Student: The starting design is a nanobody against a BrnT family toxin from Pseudomonadota. How does it sit?

Target: MLFEWDEHKNRINQAKHGIDFELASLVFLDPDLLSELDHRYTYLEERWKTTGLVEDGLICVGHTVENDDDEENIRLITARAASSNEARRYRINRGNERGIACVKIS

Starting nanobody: EVQLVESGGGLVQPGRSLTLSCAASGFTFSTQAVGWYRQAPGKQRELVAAITHVIIYYADSVKGRFTISRDNAKNSIYLQMNSLRPEDTALYYCAALLFDRGEFIGYWGQGTQVTVSS

Modelled complex:
């Protein structure tokens, strides 16, 4: 699993949201993470929103996932504090799951 | 079968050191996002240290005292814990996230207890 991003976008995101993409990549270590397709972008490319706990805050990371042979490549696009609706879905997913830490999104 | 097995915990006096180990089977650590969590009784789980292909992370409470490392030849990660304090007392466990058939799947071991007390 590899992470990449545009450094100019990373600097903009850090200035705007206080979160750099290196730190944001830790969202993928939350075993209770929730990944969802971001329907705002279905006509351009498949974009995902992954919500998870990083440090002491719940964040939402916008990204792509590309499967290239045996390695997933995750391109980070945005990272910000989770919205109240995103936080609610994260809590519901964790509270409803038995032995599963994430939600499959086609 | 994916397994993570922690070892190296124990009872130590404040100011002493421990090295925790996590051995993986059923997958390879080399490019995975992996980390150490801890949980004390009555507290929420805390990410202590992590290594990804882009970052090495430490919680503020452990910076300068703890060091995470990866040994790809042994398919293992380590947590060197120096200058241990009573507040470091917790169950420590390693975790990894895999992407399998369009899903992110988290794995963690049973944990190893670290107790820091005089």

Tutor: Every structure and effect here comes from computational prediction, not measurement. Numbering is sequential along each chain, and residues are the binder's unless marked as the target's.

CDR1 and CDR2 cover target L2, F3 and W5 and the stretch from target E22 to L29. In CDR3, L97, F99 and F104 meet a largely hydrophobic patch around target F28, L33 and V65. From the framework, Y37 hydrogen-bonds to the backbone of target L29, R45 forms salt bridges with target D30 and D32, and W108 rests on target P31.

Student: The first step is T31Y/I55H/F104V. T31 touches target L2 and hydrogen-bonds to target E71, I55 meets target E22, and F104 lies among target M1, F28, L33, S35, V65 and I74. Does this undermine the predicted binding?

Tutor: Yes, severely, so the start remains our baseline, the best design so far. The variant cannot be placed reliably on the target, and the three edits cannot be judged separately.

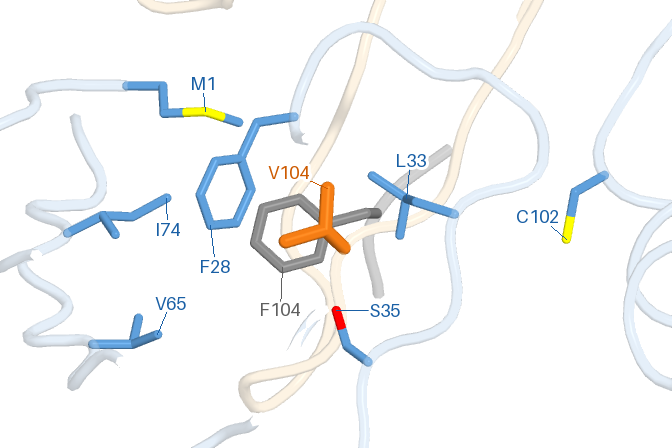
F104V near target F28, L33, V65 and I74, with the old side chain gray, the new one orange and target residues blue. Each close-up shows one of several predicted models, with close polar atoms joined by dashes; the description keeps to bonds found in a majority of the models.

Student: In A33S/V34Y/T52Y, A33 rests on target L29, V34 grazes it, and T52 touches target F3. Should this count as a gain in binding?

Tutor: No, a large loss is predicted, and the edits are dropped. No dependable pose emerges. Two bulky tyrosines might crowd the loops, but that is conjecture.

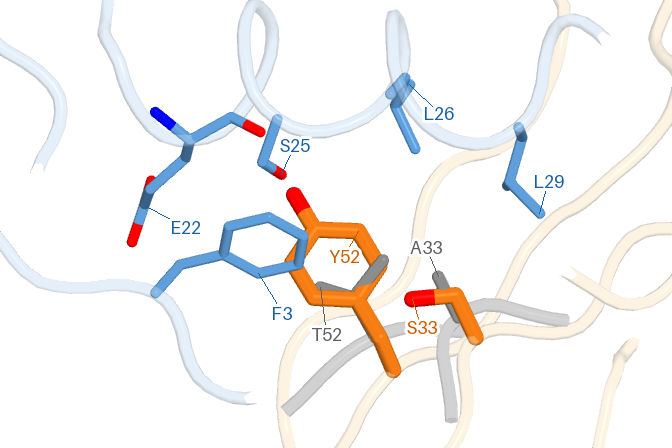
T52Y and A33S, laid onto the earlier design's pose, near target F3, S25, L26 and L29.

Student: What's the likely effect of V34M/H53D/D100E? V34 grazes target L29, H53 touches target L2 and F3 and hydrogen-bonds to the latter's backbone, and D100 in CDR3 has no lasting contact.

Tutor: Likely a gain in binding, and this becomes the baseline. D53 keeps the hydrogen bond and target L2 but stops packing against target F3. M34 still only grazes, and E100 finds no steady partner. These contacts don't explain the gain or single out an edit.

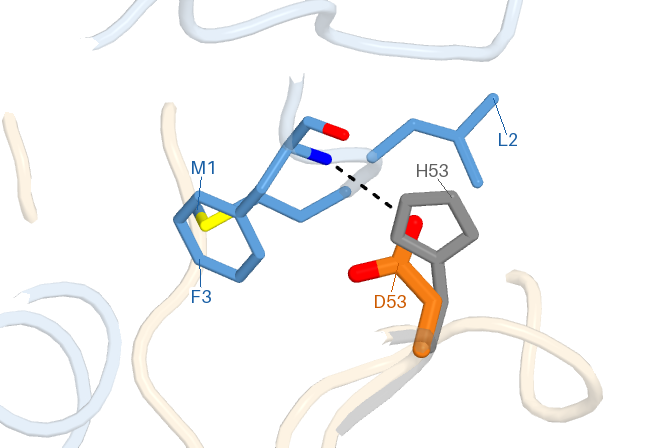
H53D beside target M1, L2 and F3.

Student: I105 in CDR3 also lacks a steady target contact. Is predicted binding lower or higher after I105V?

Tutor: Neither, it is essentially the same, so the baseline stays. V105 reaches target I100, and framework V5 meets target K104, but these contacts with the target's tail seem to add little.

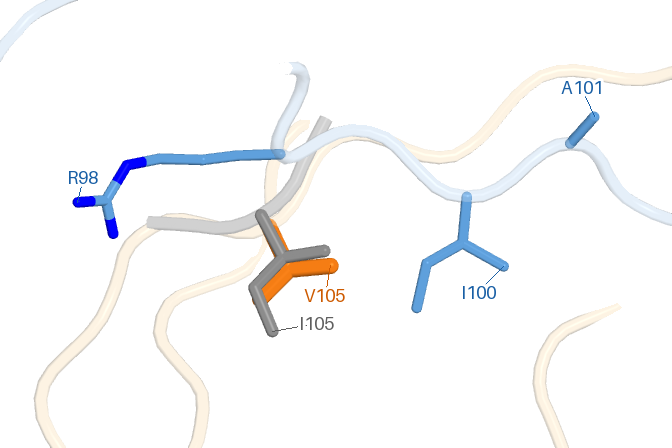
I105V near target R98, I100 and A101.

Student: F99 lies against target V65, N67 and E72. Does F99A make the nanobody bind better?

Tutor: No, it is predicted to bind worse, and F99 stays. Alanine keeps only target E72. It is probably too short to cover this surface, and a new hydrogen bond from T31 to the backbone of target M1 doesn't compensate.

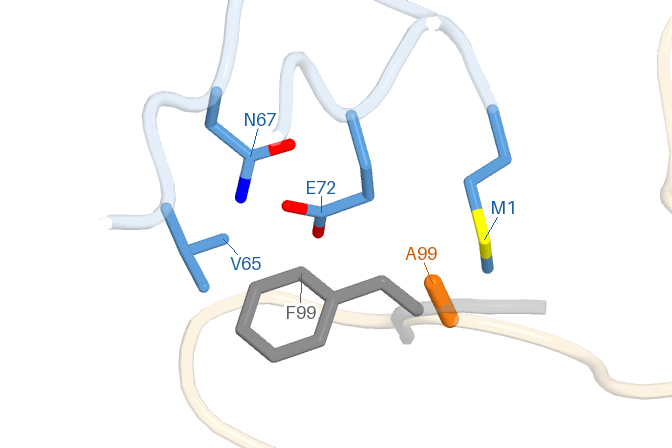
F99A near target M1, V65, N67 and E72.

Student: T31S/D53R/F104H changes the hydrogen-bond partners of target E71 and F3, plus the ring in the hydrophobic patch. Which is expected to bind more tightly, variant or baseline?

Tutor: The baseline, by far, so it stands. The variant has no trustworthy pose. A polar histidine may suit that patch poorly, though either other edit could contribute.

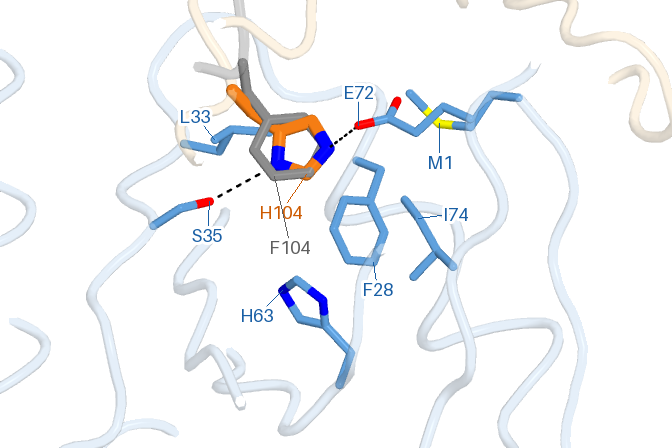
F104H among target F28, L33, H63 and I74.

Student: Take D53L/F99Y/F104L. D53 holds target L2 and the backbone of target F3, while both phenylalanines flank target V65. Does it undermine what the baseline does well?

Tutor: Yes, predicted binding falls sharply, and nothing carries forward. The placement is too uncertain to read contacts from, so this step alone cannot say which edit hurts.

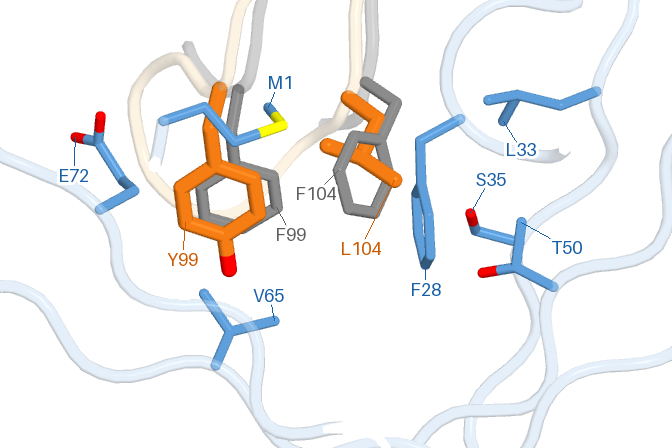
F104L and F99Y near target F28, L33, V65 and E72.

Student: And F104L alone? In the baseline, F104 touches target M1, F28, L33, S35, H63, V65 and I74. Is this a gain-of-binding variant?

Tutor: No, it loses a great deal of predicted binding, so F104 remains. Leucine retains only target M1 and F28, although D53 picks up packing on target F3. Being hydrophobic is apparently not enough, and the pocket seems to need the broad aromatic ring. That fits the large losses in the combinations carrying valine, histidine or leucine here.

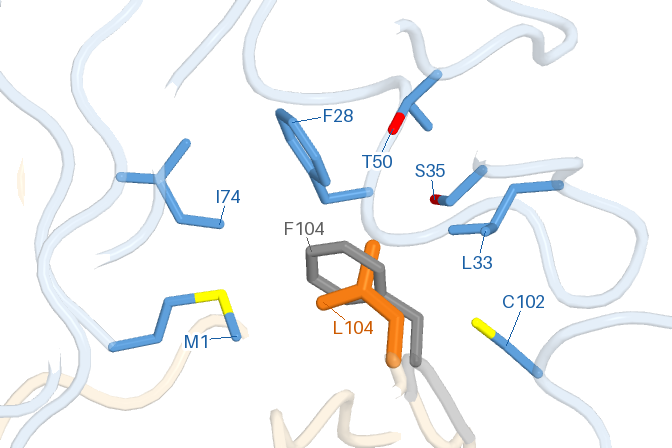
F104L among target M1, F28, L33, S35 and I74.

Student: T31 in CDR1 touches target L2 and hydrogen-bonds to target E71. What's the likely effect of T31W?

Tutor: Likely a loss in binding, so threonine is kept. Tryptophan still touches target L2, but the bond to target E71 disappears. A small hydroxyl donor probably suits that carboxylate better than a large ring does.

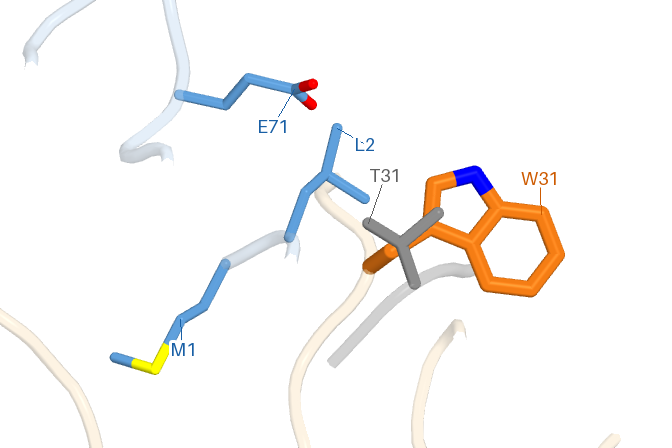
T31W beside target M1, L2 and E71.

Student: M34 and A95, at the base of CDR3, only brush target L29, and T52 touches target F3. Is modelled binding lower or higher after M34F/T52Q/A95L?

Tutor: Lower, and the baseline holds. F34 remains marginal, Q52 adds a hydrogen bond to target S25, and L95 packs against target L29 and P31. However, D53 loses both target L2 and its backbone hydrogen bond, and V54 loses target F3. The added bulk may pry CDR2 away from the target's first strand.

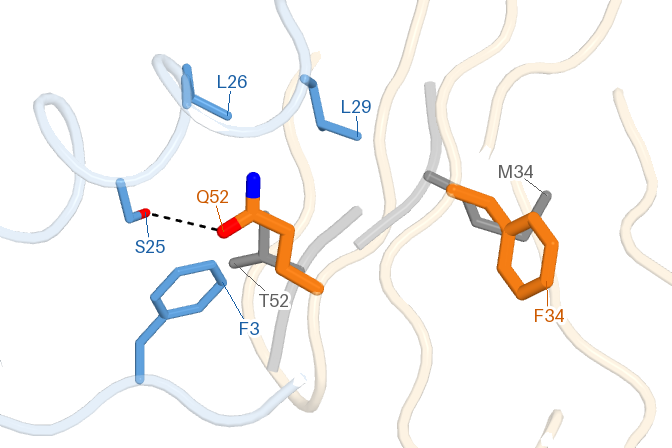
T52Q and M34F near target F3, S25, L26 and L29.

Student: Back to F99, on target V65, N67 and E72. Does F99R improve binding?

Tutor: No, predicted binding stays about the same, and the edit isn't adopted. Arginine packs against target V65 and E72 and forms a salt bridge with the latter, while Y37 loses target P31 and F104 loses target H63. Its long chain and charge plausibly stand in for the ring as alanine cannot.

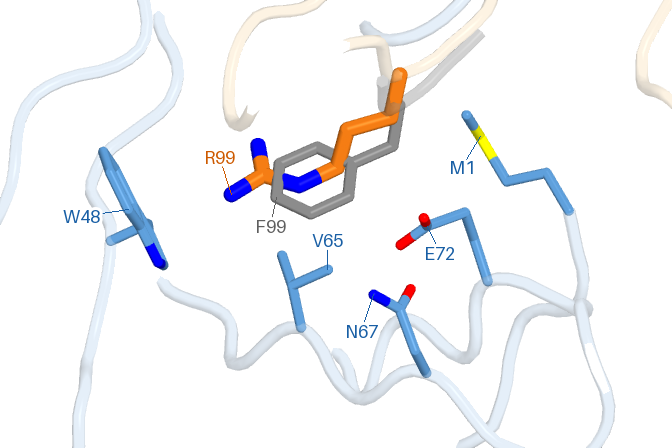
F99R near target W48, V65, N67 and E72.

Student: T31F replaces the threonine touching target L2 and E71. Which is predicted to bind more tightly, this variant or the baseline?

Tutor: The baseline does, and it is retained. F31 touches target L2 and makes a backbone-to-backbone hydrogen bond with target M1. As with tryptophan, though, the bond to target E71 is gone, which suggests that it matters.

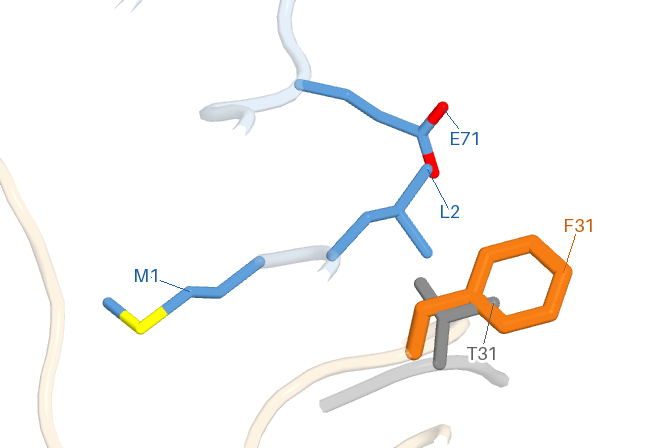
T31F beside target M1, L2 and E71.

Student: D53W/V54D/I55V alters CDR2. D53 contacts target L2 and F3, V54 target F3, W5 and E22, and I55 target E22 and L26. Does this undermine the baseline's predicted binding?

Tutor: Yes, heavily, and it is discarded. The pose shifts, W53 keeps target L2 without the backbone hydrogen bond, D54 only skims target M1 and F3, and V55 has no steady contact. T31 and F104 lose contacts too. An aspartate may be unwelcome between aromatic rings and acidic target E22, but its effect isn't isolated.

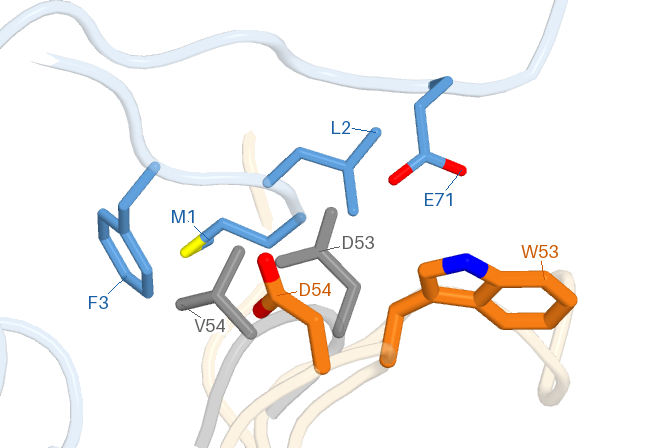
V54D and D53W, with the old binder laid onto the new pose, near target M1, L2, F3 and E71.

Student: I55 spans target E22 and L26. Should I55A be considered a gain?

Tutor: No, it loses binding in the prediction, so I55 stays. Alanine touches target E22 but no longer target L26, suggesting that hydrophobic reach along this helix is useful.

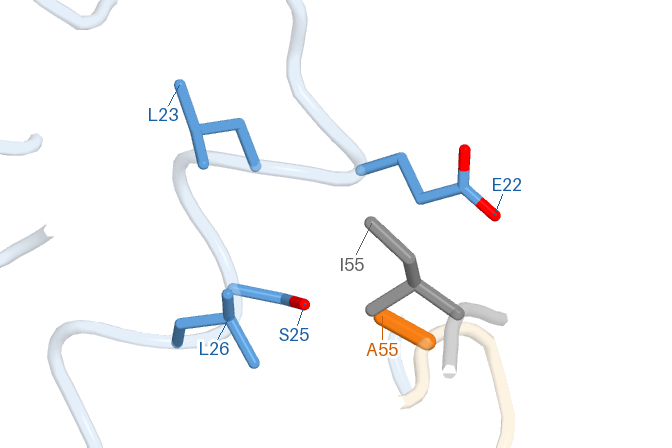
I55A near target E22, L23, S25 and L26.

Student: L97 in CDR3 sits against target F28 and L33. What's the likely effect of L97V?

Tutor: Likely a large gain in binding, making this the new baseline. Valine keeps both contacts and adds target L29. A50 also reaches target L29, and F104 reaches target W48. The shorter, branched side chain may let the surrounding surfaces settle closer together.

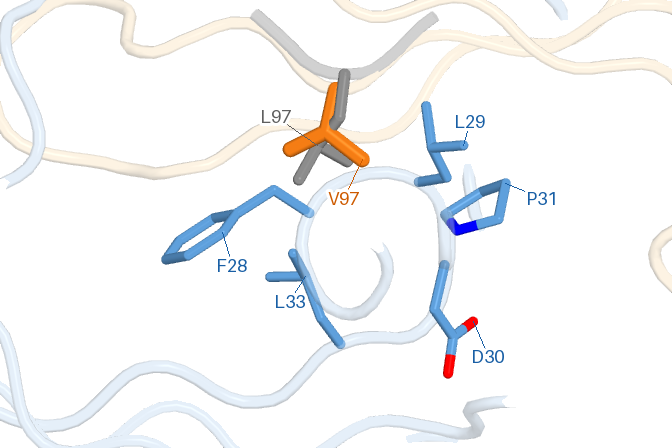
L97V near target F28, L29, P31 and L33.

Student: F99 now touches target W48, V65 and E72. Is predicted binding lower or higher after F99W?

Tutor: Essentially the same, so the baseline is unchanged. Tryptophan keeps those partners. I105, Y107 and W108 gain contacts with target I100, while A50 loses target L29 and F104 loses target W48, perhaps an even trade.

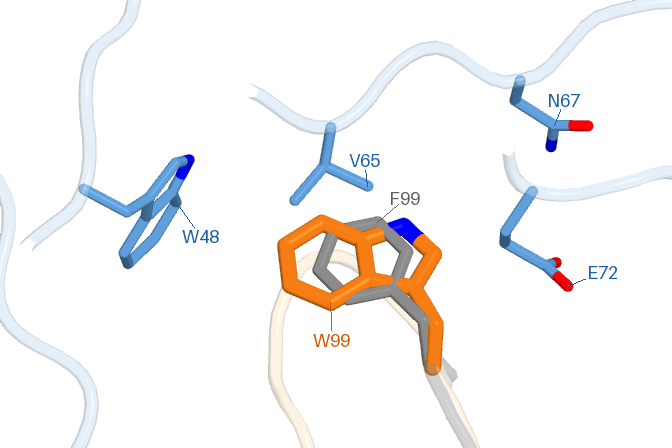
F99W near target W48, V65, N67 and E72.

Student: Which design comes out best overall?

Tutor: The one carrying V34M/H53D/L97V/D100E, which has a confidently modelled interface and is predicted to bind far better than the start.

Final nanobody: EVQLVESGGGLVQPGRSLTLSCAASGFTFSTQAMGWYRQAPGKQRELVAAITDVIIYYADSVKGRFTISRDNAKNSIYLQMNSLRPEDTALYYCAAVLFERGEFIGYWGQGTQVTVSS

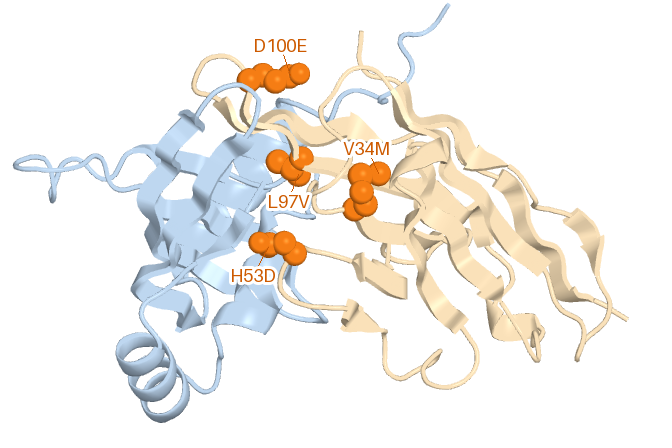
The whole final complex, with the target pale blue, the binder pale orange and the side chains changed by V34M/H53D/L97V/D100E as orange spheres.

Student: So what does this target want from a binder?

Tutor: The predictions favor a close fit to the hydrophobic patch around target F28 and L33, with phenylalanine at binder position 104 and a compact valine at 97. Position 99 seems to need reach, with phenylalanine, arginine or tryptophan all serving.

Around that core, they favor threonine at 31 for target E71, isoleucine at 55 along the helix, and a CDR2 in which D53 bonds to the backbone of target F3 while V54 covers target F3 and W5. D53 is supported only together with M34 and E100. Framework Y37, R45 and W108 hold the loop from target L29 to D32, though no edit tests them.

The predictions argue against shrinking F104, placing alanine at 55 or 99, putting aromatic rings at 31, and combining edits that pull CDR2 off the target's first strand. Extra contacts with the target's tail bring no clear predicted benefit.